Q: The target is a SiaC family regulatory phosphoprotein domain-containing protein from Eubacteriales, possibly a single domain of it.

Target sequence: MDIQFRYEKSERYSDDRIEVYANKANIGTLSTMAVAPDQLCWSPDTMTYNVKFQFRNEETFMAVVEELKRYKNEHGYKYLTIWTYNEGYASKLDRDMLERAGFKNLPDEHPACMFLE

Starting minibinder: MTILEKEKAVIESKDLKKFDEVIEEFKKELDKEEDKKEIALLAVSTIHLYLVRAMTEIEQGGGDEDVRQEAFGKAKELIKKIYKEKGEFIPPQ

Predicted starting complex, target first:
Amino acid sequence: MDIQFRYEKSERYSDDRIEVYANKANIGTLSTMAVAPDQLCWSPDTMTYNVKFQFRNEETFMAVVEELKRYKNEHGYKYLTIWTYNEGYASKLDRDMLERAGFKNLPDEHPACMFLE
Amino acid sequence: MTILEKEKAVIESKDLKKFDEVIEEFKKELDKEEDKKEIALLAVSTIHLYLVRAMTEIEQGGGDEDVRQEAFGKAKELIKKIYKEKGEFIPPQ
């Protein structure tokens, strides 16, 4: 299954939207924002990873992570940071998947923010 | 209470006023803090509270996209302020 992305620059909002497709079907959206000249930010648990239930799986999540890494590098951001509710709120991310993708916690013990250089 | 314990208690309370109180407390502590690890912890905790407050308010029927955008804007402003005044807090090495 091929996961495809369409970037939509916001005219009004602080974040940019990315539409996620499986073939020609829109399966959801996510948001990113450049919070500093060298930092791209994504928050998957705060309505900025709104993917249809049948696509909330490892394959889709990893495709998103890999696309954000590609985009980060293409646009010269030094850091990609991901903000989650792992320990505090209802939504969860598989922390192991992010660690396997090279992310580290920020700070060492805070469960909600991971980063990739 | 530690920073993480205060954060967890506020999130579990679902009380928007308590979110605001603890966020302001953390911002005041952040202004005075010079240790890079503590700056990173306070910054991450404050930003996390902005995001969770937005979700909590939306769940309680208080808004939608405008609530999210306010939280994103505040998080962006805080990160810019930290970079300007304290230097880069990522990575916390």
């Amino acid at each position: 299954m091929d996961i495809q992305f369409r970037y939509e620059k916001s005219e009004r909002y602080s974040d940019d939207r990315i539409e996620v497709y499986a073939n020609k079907a829109n399966i959801g959206t996510l948001s990113t924002m450049a919070v500093a000249p060298d930092q791209l930010c994504w928050s998957p648990d705060t309505m900025t990873y709104n993917v249809k239930f049948q696509f909330r799986n490892e394959e889709t999540f990893m495709a998103v992570v890999e696309e954000l890494k590609r985009y980060k590098n293409e646009h010269g951001y030094k850091y990609l940071t991901i903000w989650t509710y792992n320990e505090g709120y209802a939504s969860k991310l598989d922390r192991d998947m992010l660690e396997r993708a090279g992310f580290k916690n920020l700070p060492d013990e805070h469960p909600a923010c991971m980063f990739l250089e | 209470m530690t920073i993480l314990e205060k954060e967890k208690a506020v999130i579990e309370s679902k009380d928007l006023k308590k979110f605001d109180e603890v966020i302001e407390e953390f911002k005041k502590e952040l202004d005075k803090e010079e240790d890079k690890k503590e700056i990173a912890l306070l910054a991450v905790s404050t930003i996390h509270l902005y995001l969770v407050r937005a979700m909590t308010e939306i769940e309680q029927g208080g808004g939608d996209e405008d609530v999210r955008q306010e939280a994103f804007g505040k998080a962006k402003e805080l990160i810019k302020k930290i970079y300007k005044e304290k230097g880069e807090f990522i990575p916390p090495q």

A: Every structure and outcome here is a computed prediction, with nothing measured in a lab.

Q: Should I worry about what F89Q in the binder does to binding?

A: Yes, binding is predicted to worsen, so the starting design remains the reference. F89, in a binder loop, has no steady target contact, yet with glutamine the complex cannot be modelled confidently. The contacts don't explain this, though the ring might support the binder's own shape.

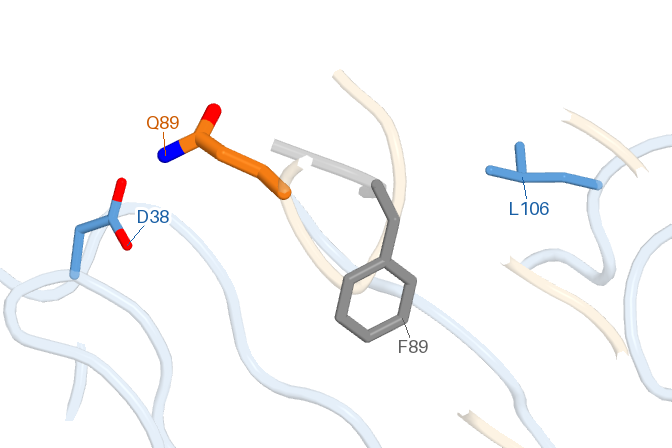
F89Q near target D38 and L106, with the old side chain gray, the new one orange and target residues blue. Throughout, dashed lines are the polar contacts of just the one model drawn; only those that persist from model to model count as bonds in the text.

Q: What would you anticipate from R68K?

A: Essentially no predicted change. Arginine, on helix 4, forms a salt bridge with target D15 and packs against target M47, while lysine only grazes target T46. Binder Q69 also loses its hydrogen bond to D15, so these polar links seem dispensable here.

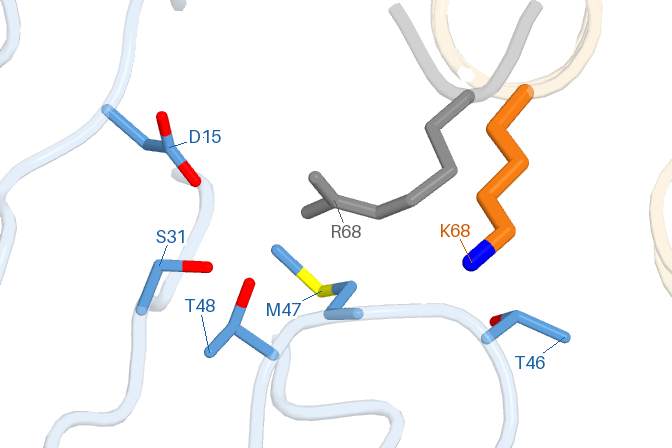
R68K with target D15, T46 and M47.

Q: Tell me whether E7M affects binding.

A: It doesn't appear to in the model. Helix 1 loses a hydrogen bond to target H110, and methionine just brushes target Y85. The pose shifts, with binder V44 leaving H110 and binder E65 pairing with target R17, so gains may offset losses.

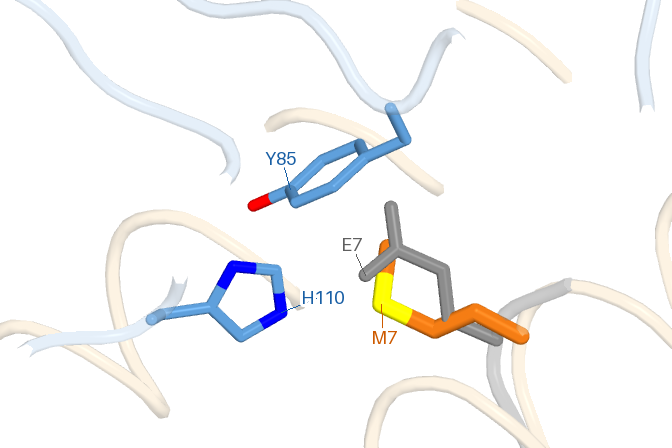
E7M with target Y85 and H110, the old binder laid onto the new pose.

Q: How would a binder carrying V52I fare?

A: It is predicted to be on par with the reference. Valine, on helix 3, rests against target Y85, whereas isoleucine finds no steady partner. That contact seems to contribute little.

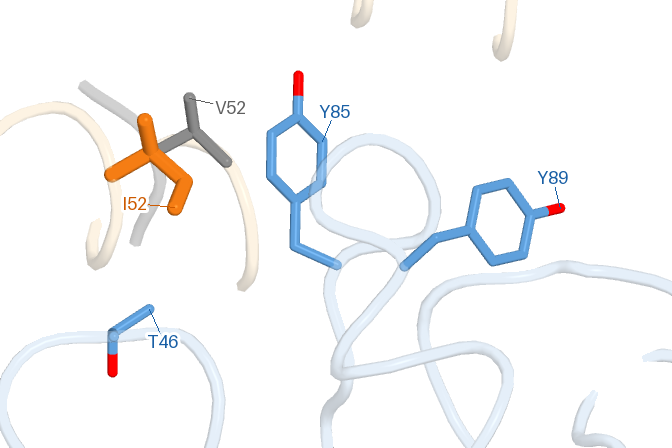
V52I with target T46, Y85 and Y89.

Q: What is the expected affinity change for I90V?

A: None to speak of is expected. This loop position loses its backbone hydrogen bond to target Y79, but valine still packs against target Y79 and F115. A smaller hydrophobic side chain apparently suffices for these rings.

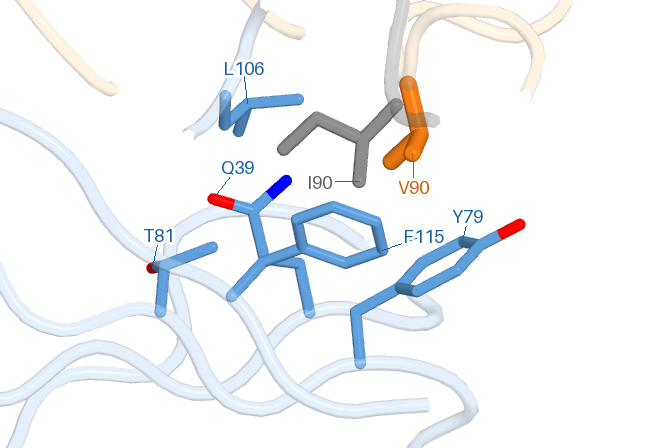
I90V with target Y79 and F115.

Q: Is E7Q cause for concern?

A: No, it is predicted to leave binding alone. Glutamine keeps only slight contact with target H110, while binder R68 gains a hydrogen bond to the backbone of target T46. As with methionine, losing glutamate's hydrogen bond seems affordable.

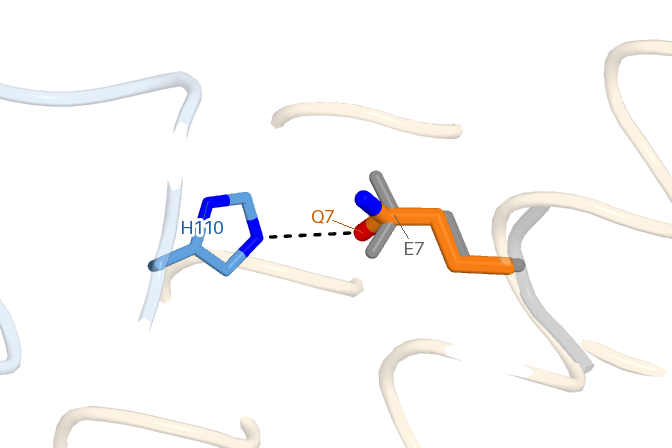
E7Q with target H110.

Q: If you tried P91K, what would you expect?

A: About the same predicted binding. Proline lies against target Y79 and F115, while lysine only skims target L106, E109 and F115. Binder P92 picks up Y79 and binder I90 makes a backbone hydrogen bond to target Q39, perhaps offsetting contacts that helix 3 loses.

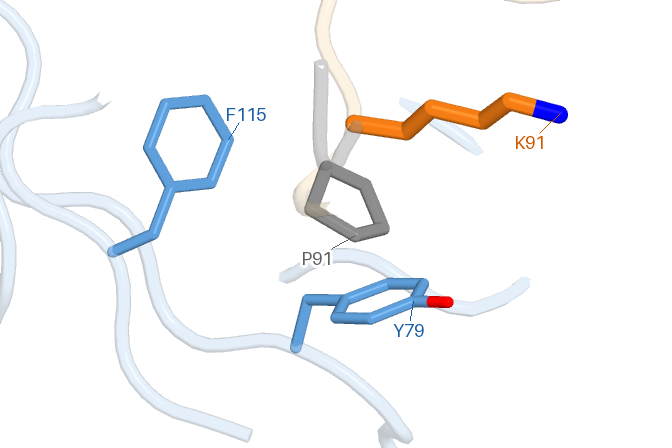
P91K with target Y79 and F115.

Q: Does S45Y affect binding?

A: Not appreciably, by the prediction. Serine, on helix 3, hydrogen-bonds to target H110, which the bulkier tyrosine hardly reaches. Binder I79 meanwhile replaces binder V44 against target W83, keeping that ring in contact.

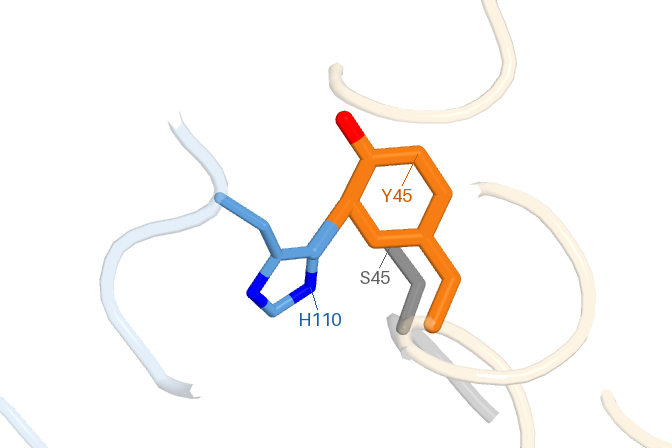
S45Y with target H110.

Q: How would I47A compare with the reference?

A: It is predicted to be worse. Isoleucine, on helix 3, packs against target W83, and with alanine no reliable placement emerges. A lone methyl group is probably too short to cover the tryptophan.

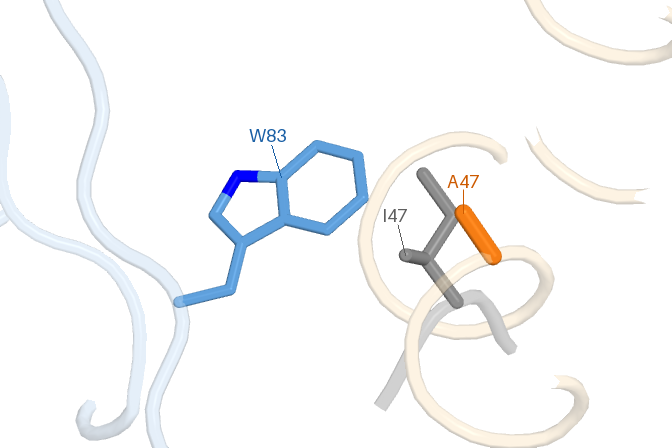
I47A with target W83.

Q: What affinity change is expected from V44G, G73R and I79D together?

A: A predicted decrease, with the binding arrangement left uncertain. In the reference, V44 nestles among target W83, L106, H110 and C113, G73 grazes target S14, and I79 meets target V35. Glycine removes packing and can loosen a helix, and aspartate brings charge to a nonpolar contact, but this step cannot assign blame.

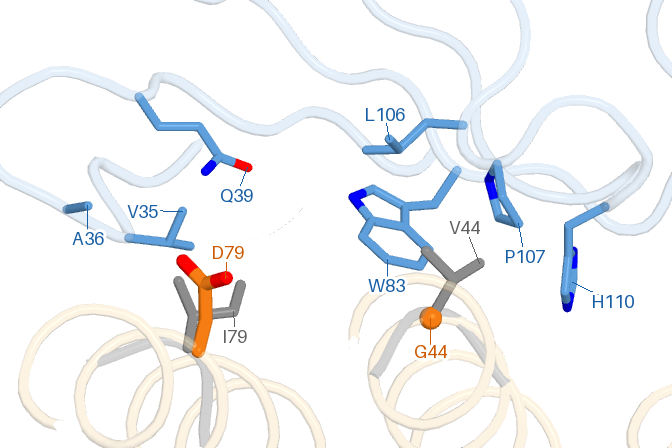
V44G and I79D with target V35, W83, L106 and H110, the variant laid onto the earlier pose.

Q: Should I be uneasy about combining Q69M, F89L and P91K?

A: Yes, predicted binding worsens, and the model cannot settle on a pose. Q69, on helix 4, packs against target Y13 and hydrogen-bonds to target D15 and the S14 backbone, bonds methionine's side chain cannot replace. P91K was tolerated alone, so suspicion falls on Q69M, F89L or the combination.

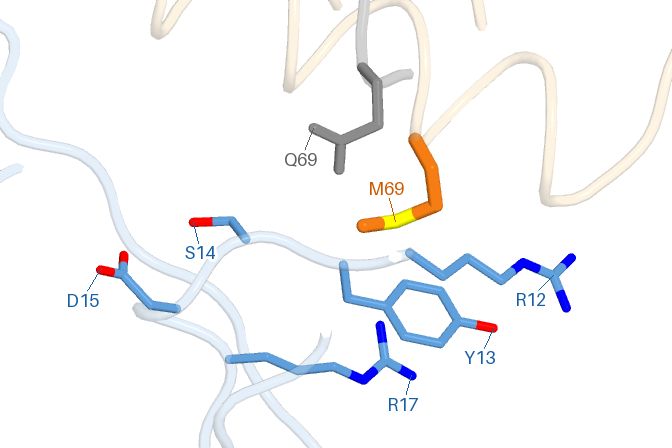
Q69M with target Y13, S14 and D15.

Q: What outcome would you anticipate for E65R?

A: Essentially no change in computed binding. Glutamate, on helix 4, touches target Y13 but sits near the like-charged target D15. Arginine holds no steady contact, so relieved repulsion may balance lost packing.

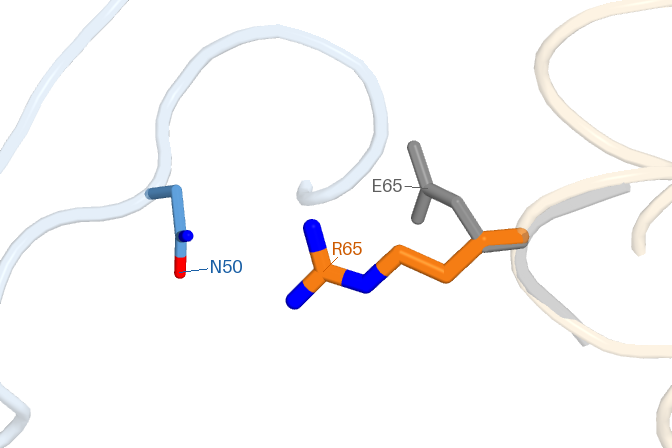
E65R with target N50, the old binder laid onto the new pose.

Q: Tell me whether I90L makes a difference.

A: The prediction suggests not. Leucine packs against target L106 in place of target Y79 and F115, and the backbone hydrogen bond goes. Taken with valine, this suggests the position accepts various aliphatic shapes.

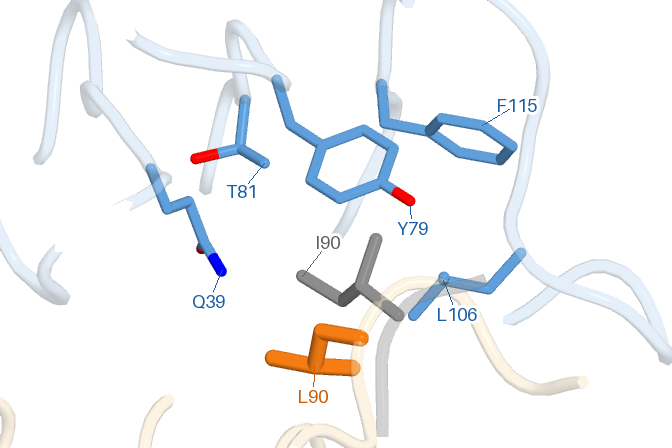
I90L with target Y79, L106 and F115.

Q: Were the binder to carry E59M, R68K and F89M, how would it fare?

A: Worse than the reference in the prediction, with no trustworthy pose. Neither E59, on helix 3, nor F89 has a steady target contact, and R68K alone was neutral. Every variant replacing F89 has declined, which hints at a structural role, although E59M could contribute here.

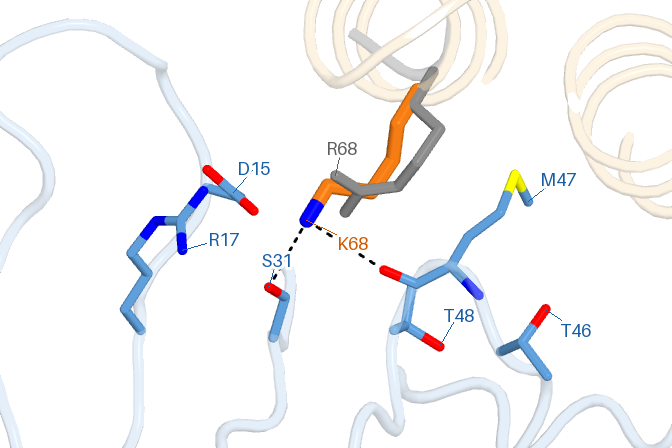
R68K with target D15, T46 and M47.

Q: What is the expected affinity change for Y83R?

A: A predicted increase, making this the new reference. Tyrosine, on helix 4, packs against target A36, while arginine forms a salt bridge with target D38. Pairing with that acid likely helps, as may new hydrogen bonds from binder R68 to the target T46 backbone and binder Q69 to target S14.

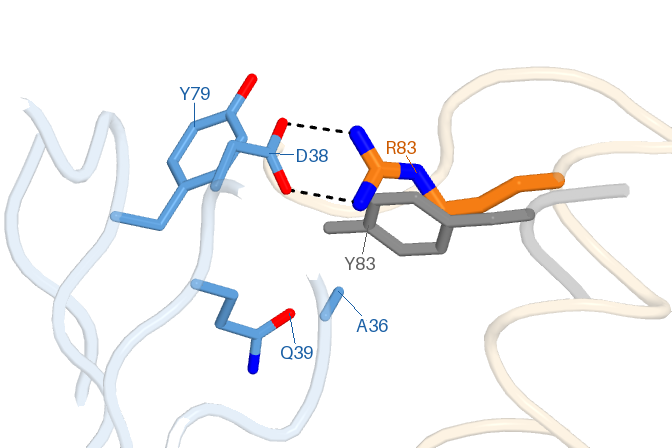
Y83R with target A36 and D38.

Q: Should I worry about adding A40L, T46I and K80E?

A: No, they are predicted to enhance binding, and all three carry forward. On helix 3, A40 touches target P107, and leucine extends that packing to target L106. Binder positions 46 and 80 have no steady target contact before or after. Elsewhere, binder D66 gains a hydrogen bond to target Y13 and binder R68 loses its salt bridge. Added hydrophobic coverage is a plausible cause, but no substitution is isolated.

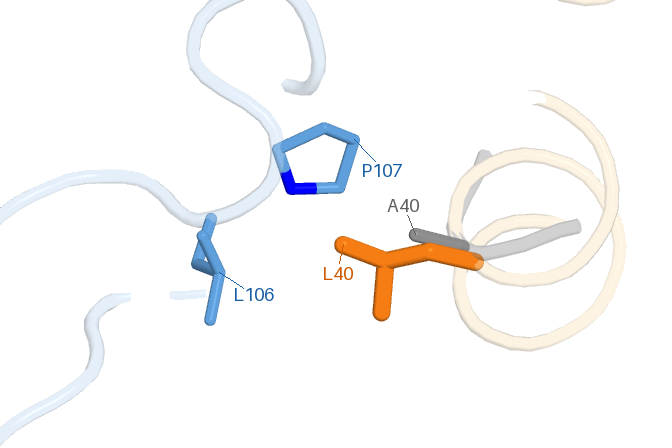
A40L with target L106 and P107.

Q: What would you anticipate from M55Q?

A: A large predicted decline, so the reference stands. Methionine, on helix 3, now lies against target D45 and Y85. Glutamine meets target T46 instead, and binder F72 loses target C41. A polar amide probably suits the tyrosine ring less than methionine's flexible, nonpolar chain.

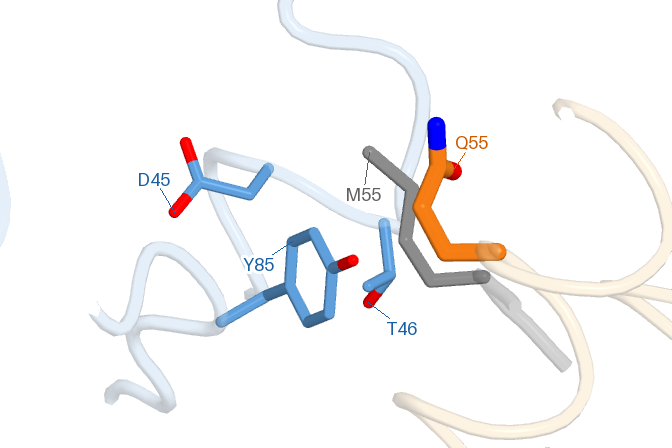
M55Q with target D45, T46 and Y85.

Q: Does L41I affect binding?

A: Yes, modelled binding weakens sharply, and it is not kept. Both side chains pack against target P107 from helix 3, so the local contact doesn't explain it. Binder S45 regains its hydrogen bond to target H110, but binder E7, M55 and R68 lose packing. Isoleucine's branching near the backbone may alter how the helix sits.

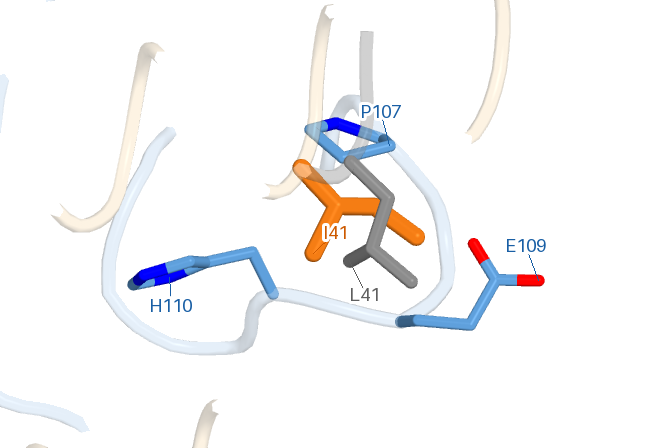
L41I with target P107, E109 and H110.

Q: How would A75I fare against the reference?

A: Better, according to the prediction, so it is kept. Alanine, on helix 4, has no steady target contact, while isoleucine reaches target V35. Binder F72 moves from target C41 to V35, and binder L51 gains target S43. The larger side chain likely fills out a hydrophobic cluster around V35.

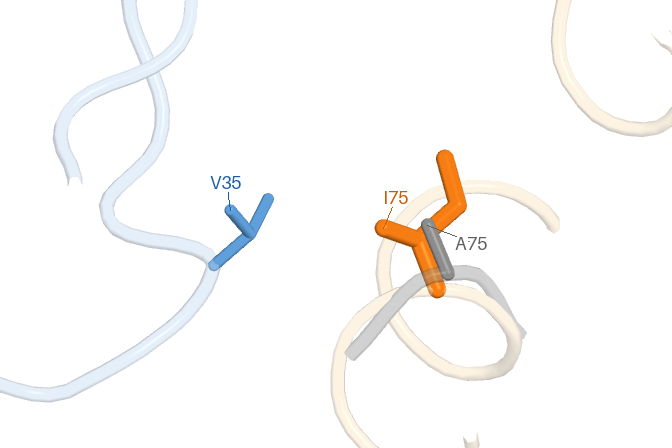
A75I with target V35.

Q: Which design is best overall?

A: The one carrying A40L, T46I, A75I, K80E and Y83R. Its interface is modelled confidently, and it is predicted to bind far better than the start.

Final sequence: MTILEKEKAVIESKDLKKFDEVIEEFKKELDKEEDKKEILLLAVSIIHLYLVRAMTEIEQGGGDEDVRQEAFGKIKELIEKIRKEKGEFIPPQ

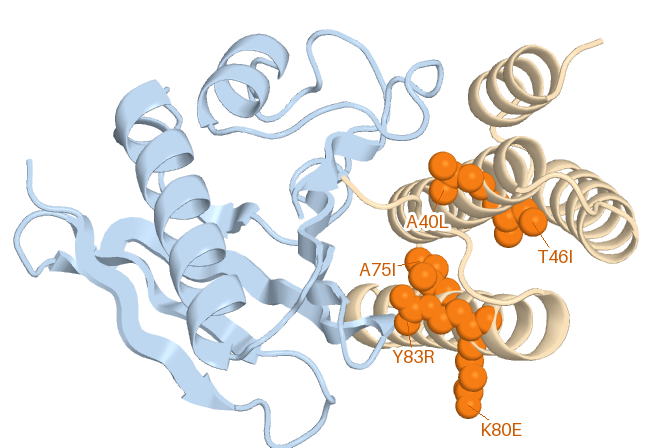
The final complex, with the target pale blue, the binder pale orange and side chains that differ from the start as orange spheres.

Q: What does this target want from a binder?

A: The predictions favor broad hydrophobic packing from two helices. On binder helix 3, that means I47 and V44 against target W83, L40 and L41 at target P107, and M55 on target Y85, alongside H48. On helix 4, F72, I75 and I79 surround target V35. The support is most direct at 41, 47, 55 and 75, each changed alone.

Among polar contacts, they favor arginine at binder position 83, facing target D38. Q69 near target D15 also looks worth keeping, though it was never changed alone. Binder positions 7, 45, 52, 65, 68, 90 and 91 tolerated the single substitutions tried in the starting design.

They argue against shrinking I47, making M55 polar or swapping L41 for isoleucine, and, less certainly, against glycine at 44 or aspartate at 79. They also favor keeping binder F89, even though it has no steady contact with the target.